# Mutations in a nanobody designed against PqqD

The nanobody covered a surface of coenzyme PQQ synthesis protein D (PqqD), from Eubacteriales, made up of an exposed strand and the helices beside it.

Target sequence: MESYKVKPGYVLREIAEEYLAVPVGTGGEIVILNPVSKLLWERMQAPQTLDELTAAVTDEYEIDPAEARNDILAFLTNLKNSNLLAE

Starting nanobody sequence: QVQLQESGGGLVQAGGSLRLSCAASGRTSILNEIGWFRQAPGKEREFVATVNLDTGKIVYADFVKGRFTLSRDNAKNMVYLQMNSLKPEDTAVYYCGATSTYYSRSIYIEVVYWGQGTQVTVSS

Predicted starting complex, target first:
Amino acid sequence: MESYKVKPGYVLREIAEEYLAVPVGTGGEIVILNPVSKLLWERMQAPQTLDELTAAVTDEYEIDPAEARNDILAFLTNLKNSNLLAE
Amino acid sequence: QVQLQESGGGLVQAGGSLRLSCAASGRTSILNEIGWFRQAPGKEREFVATVNLDTGKIVYADFVKGRFTLSRDNAKNMVYLQMNSLKPEDTAVYYCGATSTYYSRSIYIEVVYWGQGTQVTVSS
């Protein structure tokens, strides 16, 4: 069962209804998140499975579970392609 | 995974020209926009020009329109800023900046990449 965790070393800041994950050191990228991706980012400070992340989103938002699962999988793929997932 | 490298900065007399280059490398297929920003000493980084990589639309800041021209070479993943009629006020570190945006029904994430910057100094 695969689990996912974001890279350490980011600090979240809130501006209006947007969130910025700002790298603490050098060499990182600024990441802009909306409320749903911020929820996912926060949960992923510890290892999370796709099922756990899907449940976290559907517990907070009225989103079809199958659609949420697909959107989260694409989000995780984007994090992987952007080199934002921890080993 | 995406890296931006600027070049072409230097010292030039007022009225002169410079051409800045930005080489993008790595997983560049994820990028949606790329362009130029600048930061003078003691000031905040300000927008200069960007191009949307899907549509080709170019947007310029009001203060540089007509003097600077942004162009690109997609085959080489290069973006250029041709800077003409330079003024001492254009003195700054020029940064190449790019974004990768993912958006679904409810999930949004944007990643912002910066180069190291290239110094442009315009003497009077």

Numbering is sequential along each chain and follows no antibody scheme. Positions 100 to 113 belong to the binder's third complementarity-determining region (CDR3), and lower numbers refer to the target unless stated otherwise. At the start, CDR3 ran alongside target residues Ile30 to Asn34, pairing backbone to backbone, and reached the helix spanning Glu67 to Ser82.

All structures and outcomes were computed rather than measured, so real binding may differ. Each design was compared with its parent, the best design up to that point.

## S100H and S104K

With S100H and S104K applied, binding was predicted to weaken sharply. In the parent, Ser100 only grazed Asn78, and Ser104 lay against Asp71. The mutant could not be placed reliably on the target, so no contacts explained the loss. The starting design remained the parent.

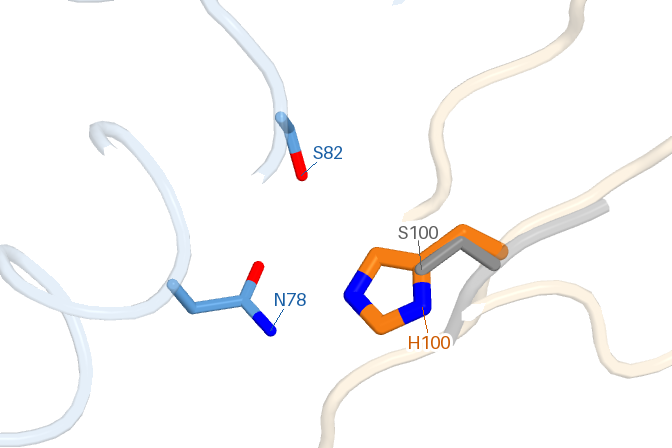
S100H near target Asn78 and Ser82, with the old side chain in gray, the new one in orange and target residues in blue. The close-ups each come from a single predicted structure, whose polar contacts are dashed; the text goes by what most predictions agree on, which may be fewer bonds.

## S106Y and E110S

Computationally, the binder carrying S106Y and E110S compared favorably with the parent. Tyr106 kept the backbone hydrogen bond to Asn34 and added packing against Ile63 and Glu67, plausibly because its ring reached surface that serine could not. Ser110 still paired with the Ile32 backbone but gave up glutamate's packing there. Tyr108 now packed against Ile32, and Ser104 hydrogen-bonded to Asp71. Neither mutation could be credited alone, and both were carried forward in the new parent.

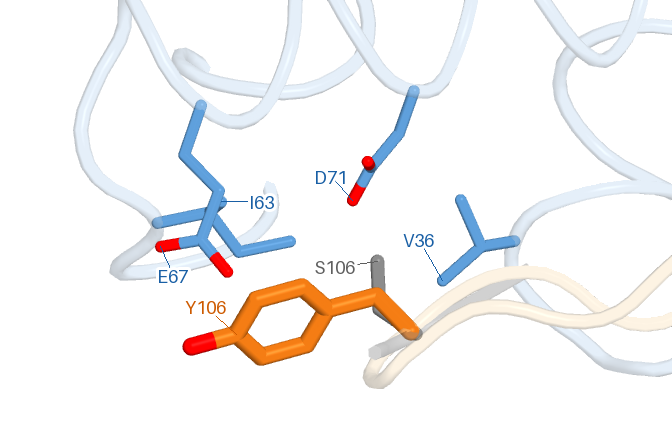
S106Y with target Val36, Ile63, Glu67 and Asp71.

## Y106F and V112T

Y106F and V112T left the nanobody a weaker predicted binder. Phe106 kept Ile63 but traded Glu67 for Val36, Ala68 and Asp71. Thr112 held the backbone bond to Ile30 while losing valine's packing on Ile32, and Tyr113 left Glu29. Threonine's hydroxyl may have suited the nonpolar Ile32 poorly. The parent was retained.

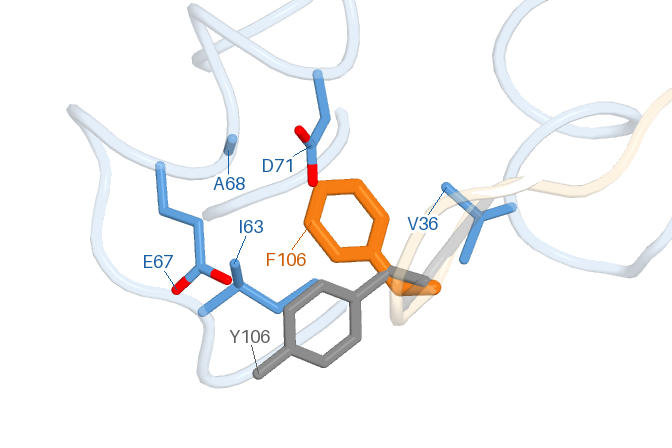
Y106F with target Val36, Ile63, Glu67, Ala68 and Asp71.

## S100I and Y108E

When S100I and Y108E were introduced, predicted binding fell steeply. Ile100 made no lasting contact. Glu108 preserved the backbone bonds to Asn34 and Ser37 but lacked the ring that had covered Ile32, and Tyr102 lost its packing on Ala74 and Phe75. New hydrogen bonds elsewhere, including to Asp71, apparently did not repay the lost nonpolar contact.

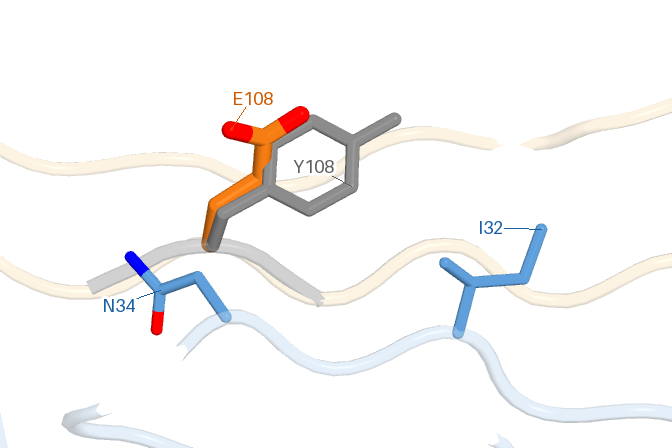
Y108E with target Ile32 and Asn34.

## Y102M and S104K

In the model, the design with Y102M and S104K bound less well than the parent. Met102 still packed on Ala74, Phe75 and Asn78, but lacked tyrosine's hydrogen bond to the Asp71 backbone. Lys104 lay against Asp71 and Ala74 without replacing serine's hydrogen bond or forming a salt bridge. This suggested that Asp71 favored well-placed hydroxyls over a nearby positive charge.

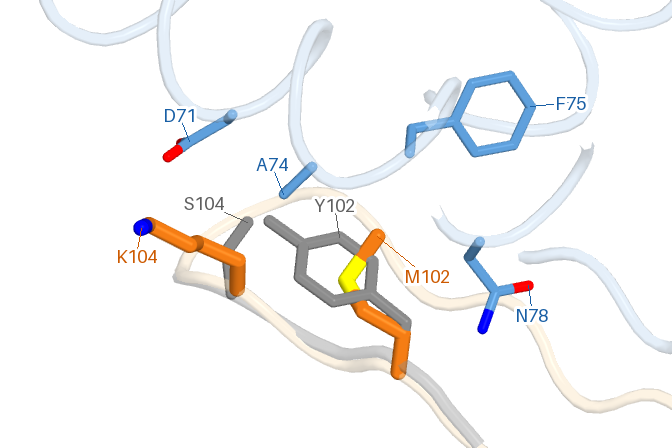
Y102M and S104K with target Asp71, Ala74, Phe75 and Asn78.

## Y106F and I109P

Y106F and I109P made the nanobody a far weaker predicted binder, with no dependable placement on the target. Ile109 had packed against Val31, Leu33 and Phe75 from within the paired strand. Proline restricts the backbone and lacks an amide hydrogen, so it may have distorted that strand. It was the likelier cause, since an earlier design with Phe106 had still docked.

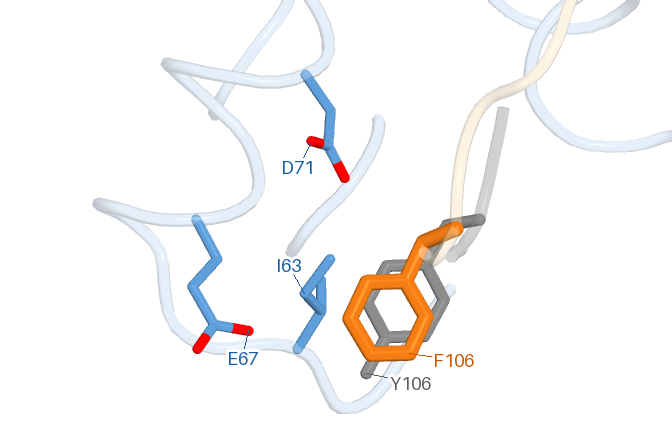
Y106F with target Ile63, Glu67 and Asp71.

## Y108K and V112F

With Y108K and V112F, the interaction was expected to weaken. Both new residues kept their backbone hydrogen bonds, but neither packed on Ile32 as Tyr108 and Val112 had. A flexible lysine and a bulky phenylalanine apparently fitted poorly around this side chain, and backbone pairing alone did not compensate.

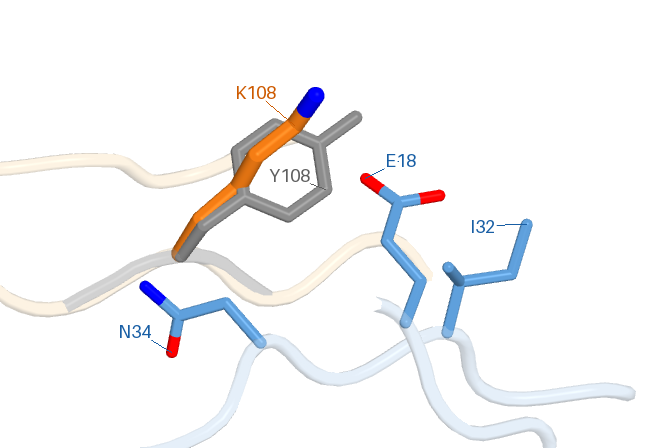
Y108K with target Glu18, Ile32 and Asn34.

## Y108N and S110N

The binder carrying Y108N and S110N compared unfavorably with the parent in the prediction. Asn108 retained the contacts with Asn34 and Ser37 but lost Ile32, which Asn110 touched instead. A small polar amide was probably a poor substitute for an aromatic face against isoleucine.

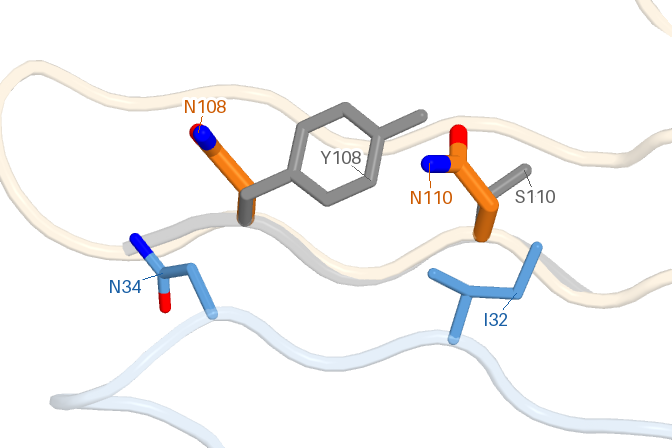
Y108N and S110N with target Ile32 and Asn34.

## Y102E and S110R

Y102E and S110R yielded a poorer computed binder. Glu102 touched only Asn78, giving up Ala74, Phe75 and the hydrogen bond to the Asp71 backbone. Its negative charge may also have been unwelcome near that aspartate. Arg110 kept the strand pairing and added packing on Ile32, but the pair was still a net loss.

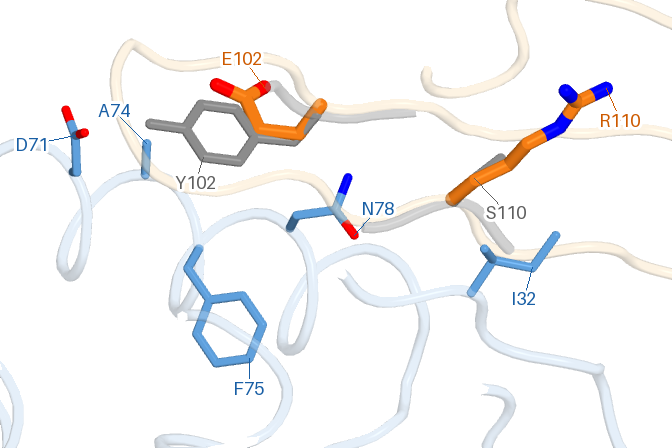
Y102E and S110R with target Ile32, Asp71, Ala74, Phe75 and Asn78.

## S104G and V111N

On introducing S104G and V111N, modelled binding weakened greatly. Gly104 had no hydroxyl to offer Asp71. Asn111 hydrogen-bonded to Asn78 and Ser82 in place of valine's packing on Glu29 and Val31, and Tyr102 came away from Phe75 and Asn78. The new polar bonds seemed a poor exchange, although either mutation could have driven the loss.

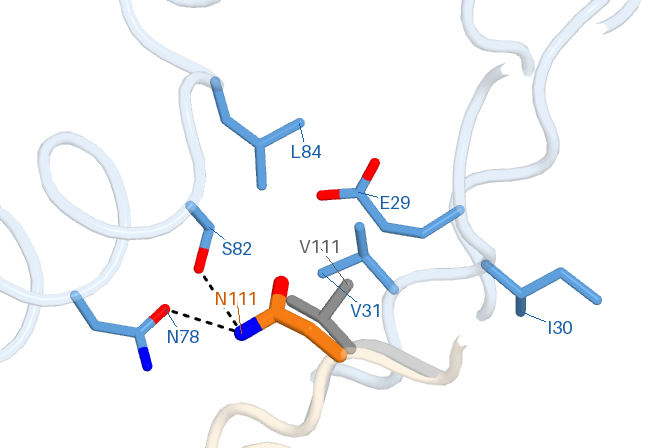
V111N with target Glu29, Ile30, Val31, Asn78, Ser82 and Leu84.

## Y108F and Y113F

Computationally, the design with Y108F and Y113F bound about as well as the parent. Phe108 reproduced tyrosine's contacts, including the packing on Ile32, which suggested that the ring mattered more than the hydroxyl. Phe113 stayed on Glu29 and also reached Ser82. Neither mutation was carried forward.

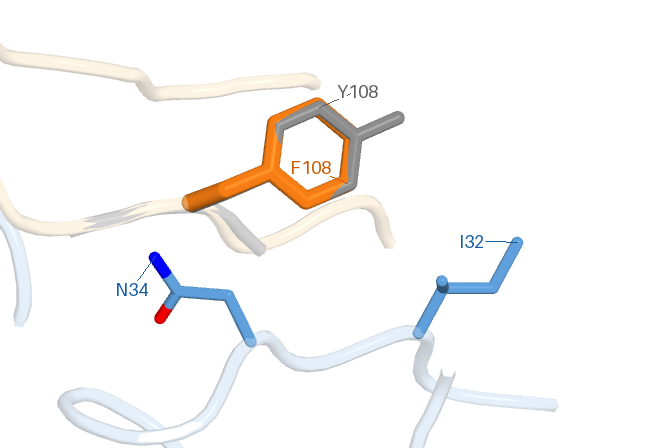
Y108F with target Ile32 and Asn34.

## S100Y and Y108G

S100Y and Y108G left a much weaker predicted binder. Tyr100 packed on Asn78 and hydrogen-bonded to it, while Tyr102 lost Phe75. Gly108 kept the backbone bonds but no longer packed on Ile32 or Asn34. Removing the ring, and perhaps loosening the strand, probably outweighed the added contact at position 100.

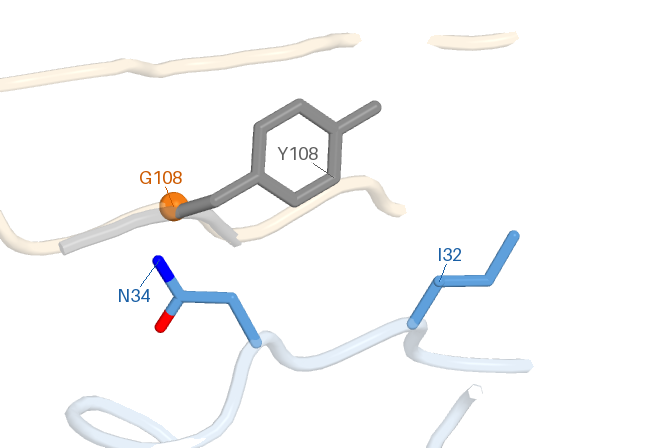
Y108G with target Ile32 and Asn34.

## Y102V and I109F

With Y102V and I109F in place, binding was predicted to decline. Val102 kept Ala74 and Asn78 but lost Phe75 and the bond to the Asp71 backbone. Phe109 retained isoleucine's partners and extended to Trp41, Asn78 and Leu79. The wider contact brought no net benefit, perhaps because the ring crowded the site or because losing Tyr102 cost more.

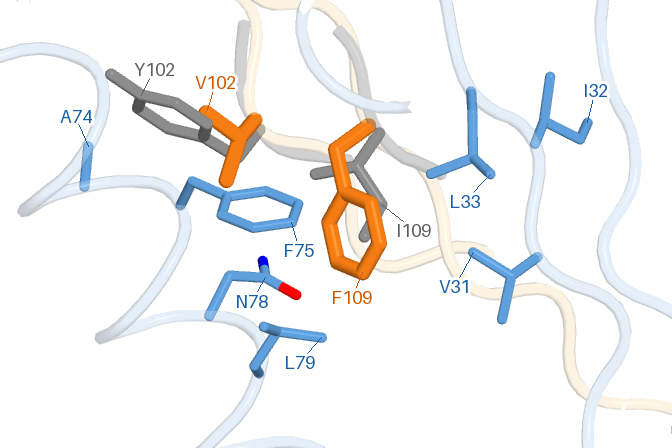
I109F and Y102V with target Val31, Ile32, Leu33, Ala74, Phe75, Asn78 and Leu79.

## S100N and V112M

In the model, the binder carrying S100N and V112M was comparable to the parent. Asn100 hydrogen-bonded to Asn78 and Ser82, which serine had only brushed. Met112 preserved both the backbone bond to Ile30 and the packing on Ile32, probably helped by its flexibility. The contacts did not explain why the added bonds brought no gain, and the parent was kept.

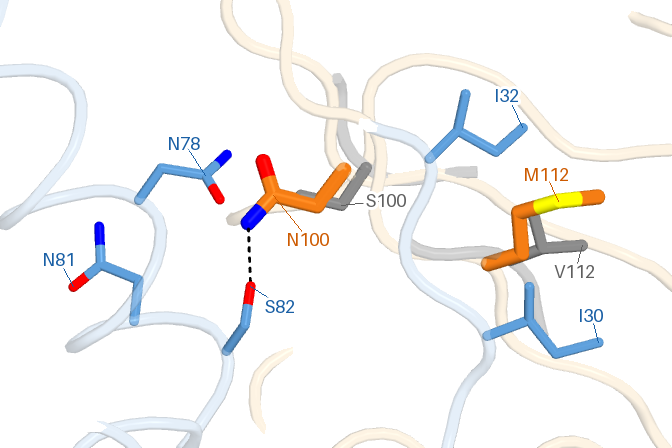
V112M and S100N with target Ile30, Ile32, Asn78, Asn81 and Ser82.

## S100N and I109V

S100N and I109V made the nanobody a stronger predicted binder. Asn100 again bonded to Asn78 and Ser82, now with further bonds involving its own backbone and that of Asn78. Val109 kept Leu33 and Phe75 and exchanged Val31 for Asn78. Val111 gained Ser82 and Leu84, while Tyr102 left Phe75 and bonded to the Asp71 side chain.

Because S100N had brought no gain alongside V112M, the smaller valine may have let the loop settle against the helix, though neither mutation was tested alone. This design became the parent.

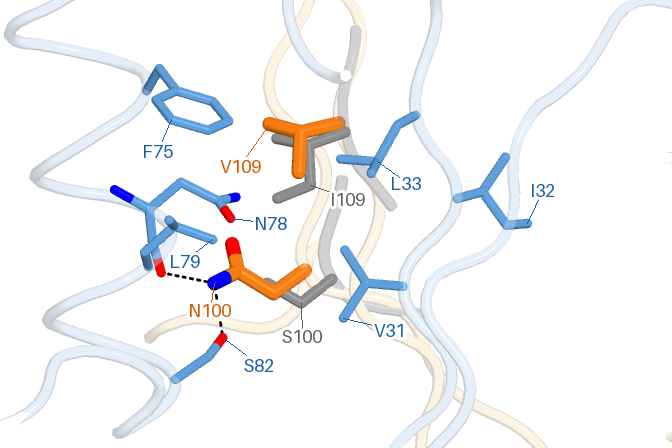
I109V and S100N with target Val31, Ile32, Leu33, Phe75, Asn78, Leu79 and Ser82.

## Y108V and V111Y

When Y108V and V111Y were applied, computed binding dropped markedly. Val108 failed to pack on Ile32, so nonpolar character alone seemed insufficient there. Tyr111 kept valine's partners and added packing and a hydrogen bond to Asn78, but Asn100 lost its backbone-mediated bonds to that residue. The larger side chain may have competed with Asn100 for space.

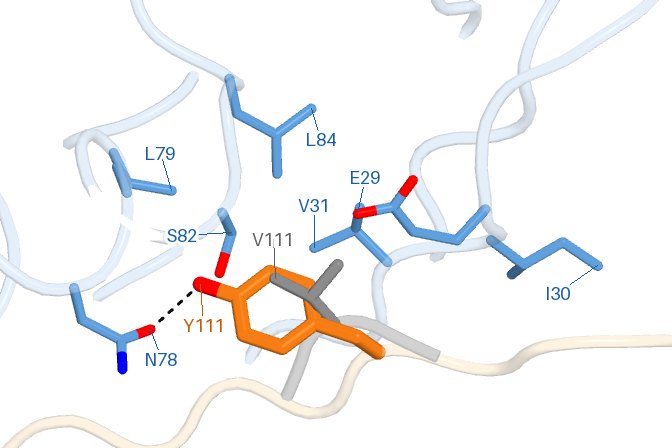
V111Y with target Glu29, Ile30, Val31, Asn78, Leu79, Ser82 and Leu84.

## T101P and Y102E

The design with T101P and Y102E was computed to bind less favorably than the parent. Pro101, like threonine, scarcely met Asn78. Glu102 packed on Ala74 and Asn78 but lost the hydrogen bond to Asp71. Ser104 also lost its bond to Asp71, and Asn100 lost part of its bonding to Asn78. Charge repulsion or a stiffer backbone could have disturbed this network.

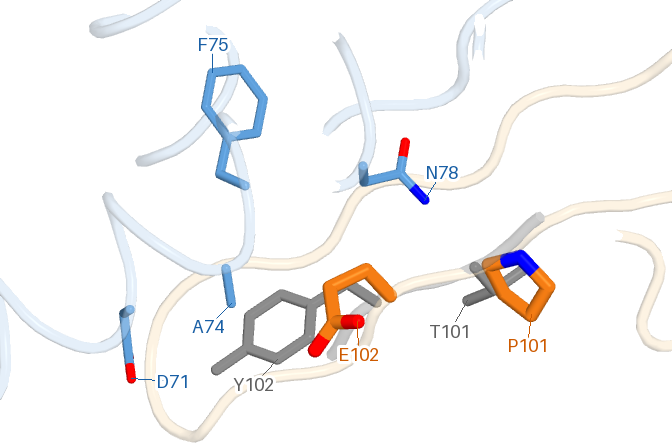
Y102E and T101P with target Asp71, Ala74, Phe75 and Asn78.

## T101A and V109A

T101A and V109A produced a weaker binder in the prediction. Ala101 remained at the margin of Asn78. Ala109 reached only Phe75, losing Leu33 and Asn78, and the backbone-mediated bonds between Asn100 and Asn78 disappeared. Alanine was probably too small to fill the space between the target's strand and helix.

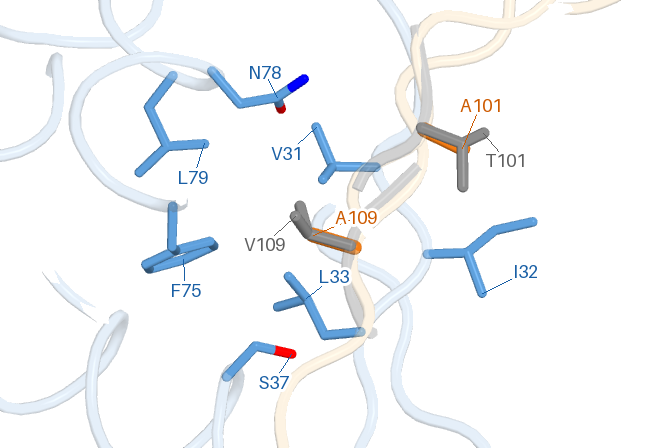
V109A and T101A with target Val31, Ile32, Leu33, Ser37, Phe75, Asn78 and Leu79.

## V112L and Y113A

With V112L and Y113A, binding was expected to weaken. Leu112 kept the backbone bond to Ile30 but lost the packing on Ile32, suggesting that shape mattered as well as hydrophobicity. Ala113 still touched Glu29 but could not make tyrosine's hydrogen bond to Ser82. The parent was retained.

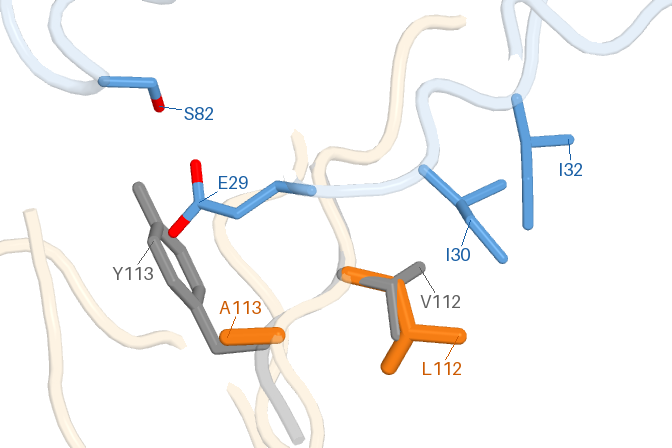
V112L and Y113A with target Glu29, Ile30, Ile32 and Ser82.

## The final design and what PqqD favors

The best design carried S100N, S106Y, I109V and E110S. It was predicted to bind far better than the starting nanobody, with a confidently modelled interface.

Final sequence: QVQLQESGGGLVQAGGSLRLSCAASGRTSILNEIGWFRQAPGKEREFVATVNLDTGKIVYADFVKGRFTLSRDNAKNMVYLQMNSLKPEDTAVYYCGATNTYYSRYIYVSVVYWGQGTQVTVSS

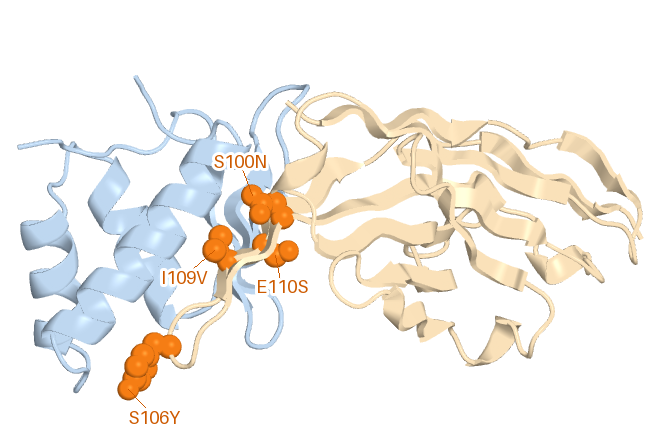
The final complex, with the target in pale blue, the binder in pale orange and side chains that differ from the start as orange spheres.

The predictions favored a CDR3 that paired with the target backbone at Ile30, Ile32 and Asn34 and supported that pairing with well-fitted side chains. Position 108 needed an aromatic ring against Ile32, and position 112 did best with valine or methionine, which also packed there. Valine suited position 109, against Leu33 and Phe75, and position 111, against Val31 and Leu84. Ile107, never varied, packed among Val36, Ile72 and Phe75. The binder's Arg27 and Ile30, in CDR1, met the target's Asn81.

Along the helix, the predictions favored Asn100 bonding to Asn78 and Ser82, Tyr102 and Ser104 offering hydroxyls to Asp71, and Tyr106 covering Ile63 and Glu67. Serine sufficed at position 110.

Since mutations came in pairs, these preferences were inferences. The predictions argued against nonaromatic residues at 108, replacing Tyr102 or Ser104, proline or alanine at 109, and asparagine or tyrosine at 111. Added contacts generally did not help when they came at the cost of packing on Ile32 or the hydrogen bonds to Asp71 and Asn78.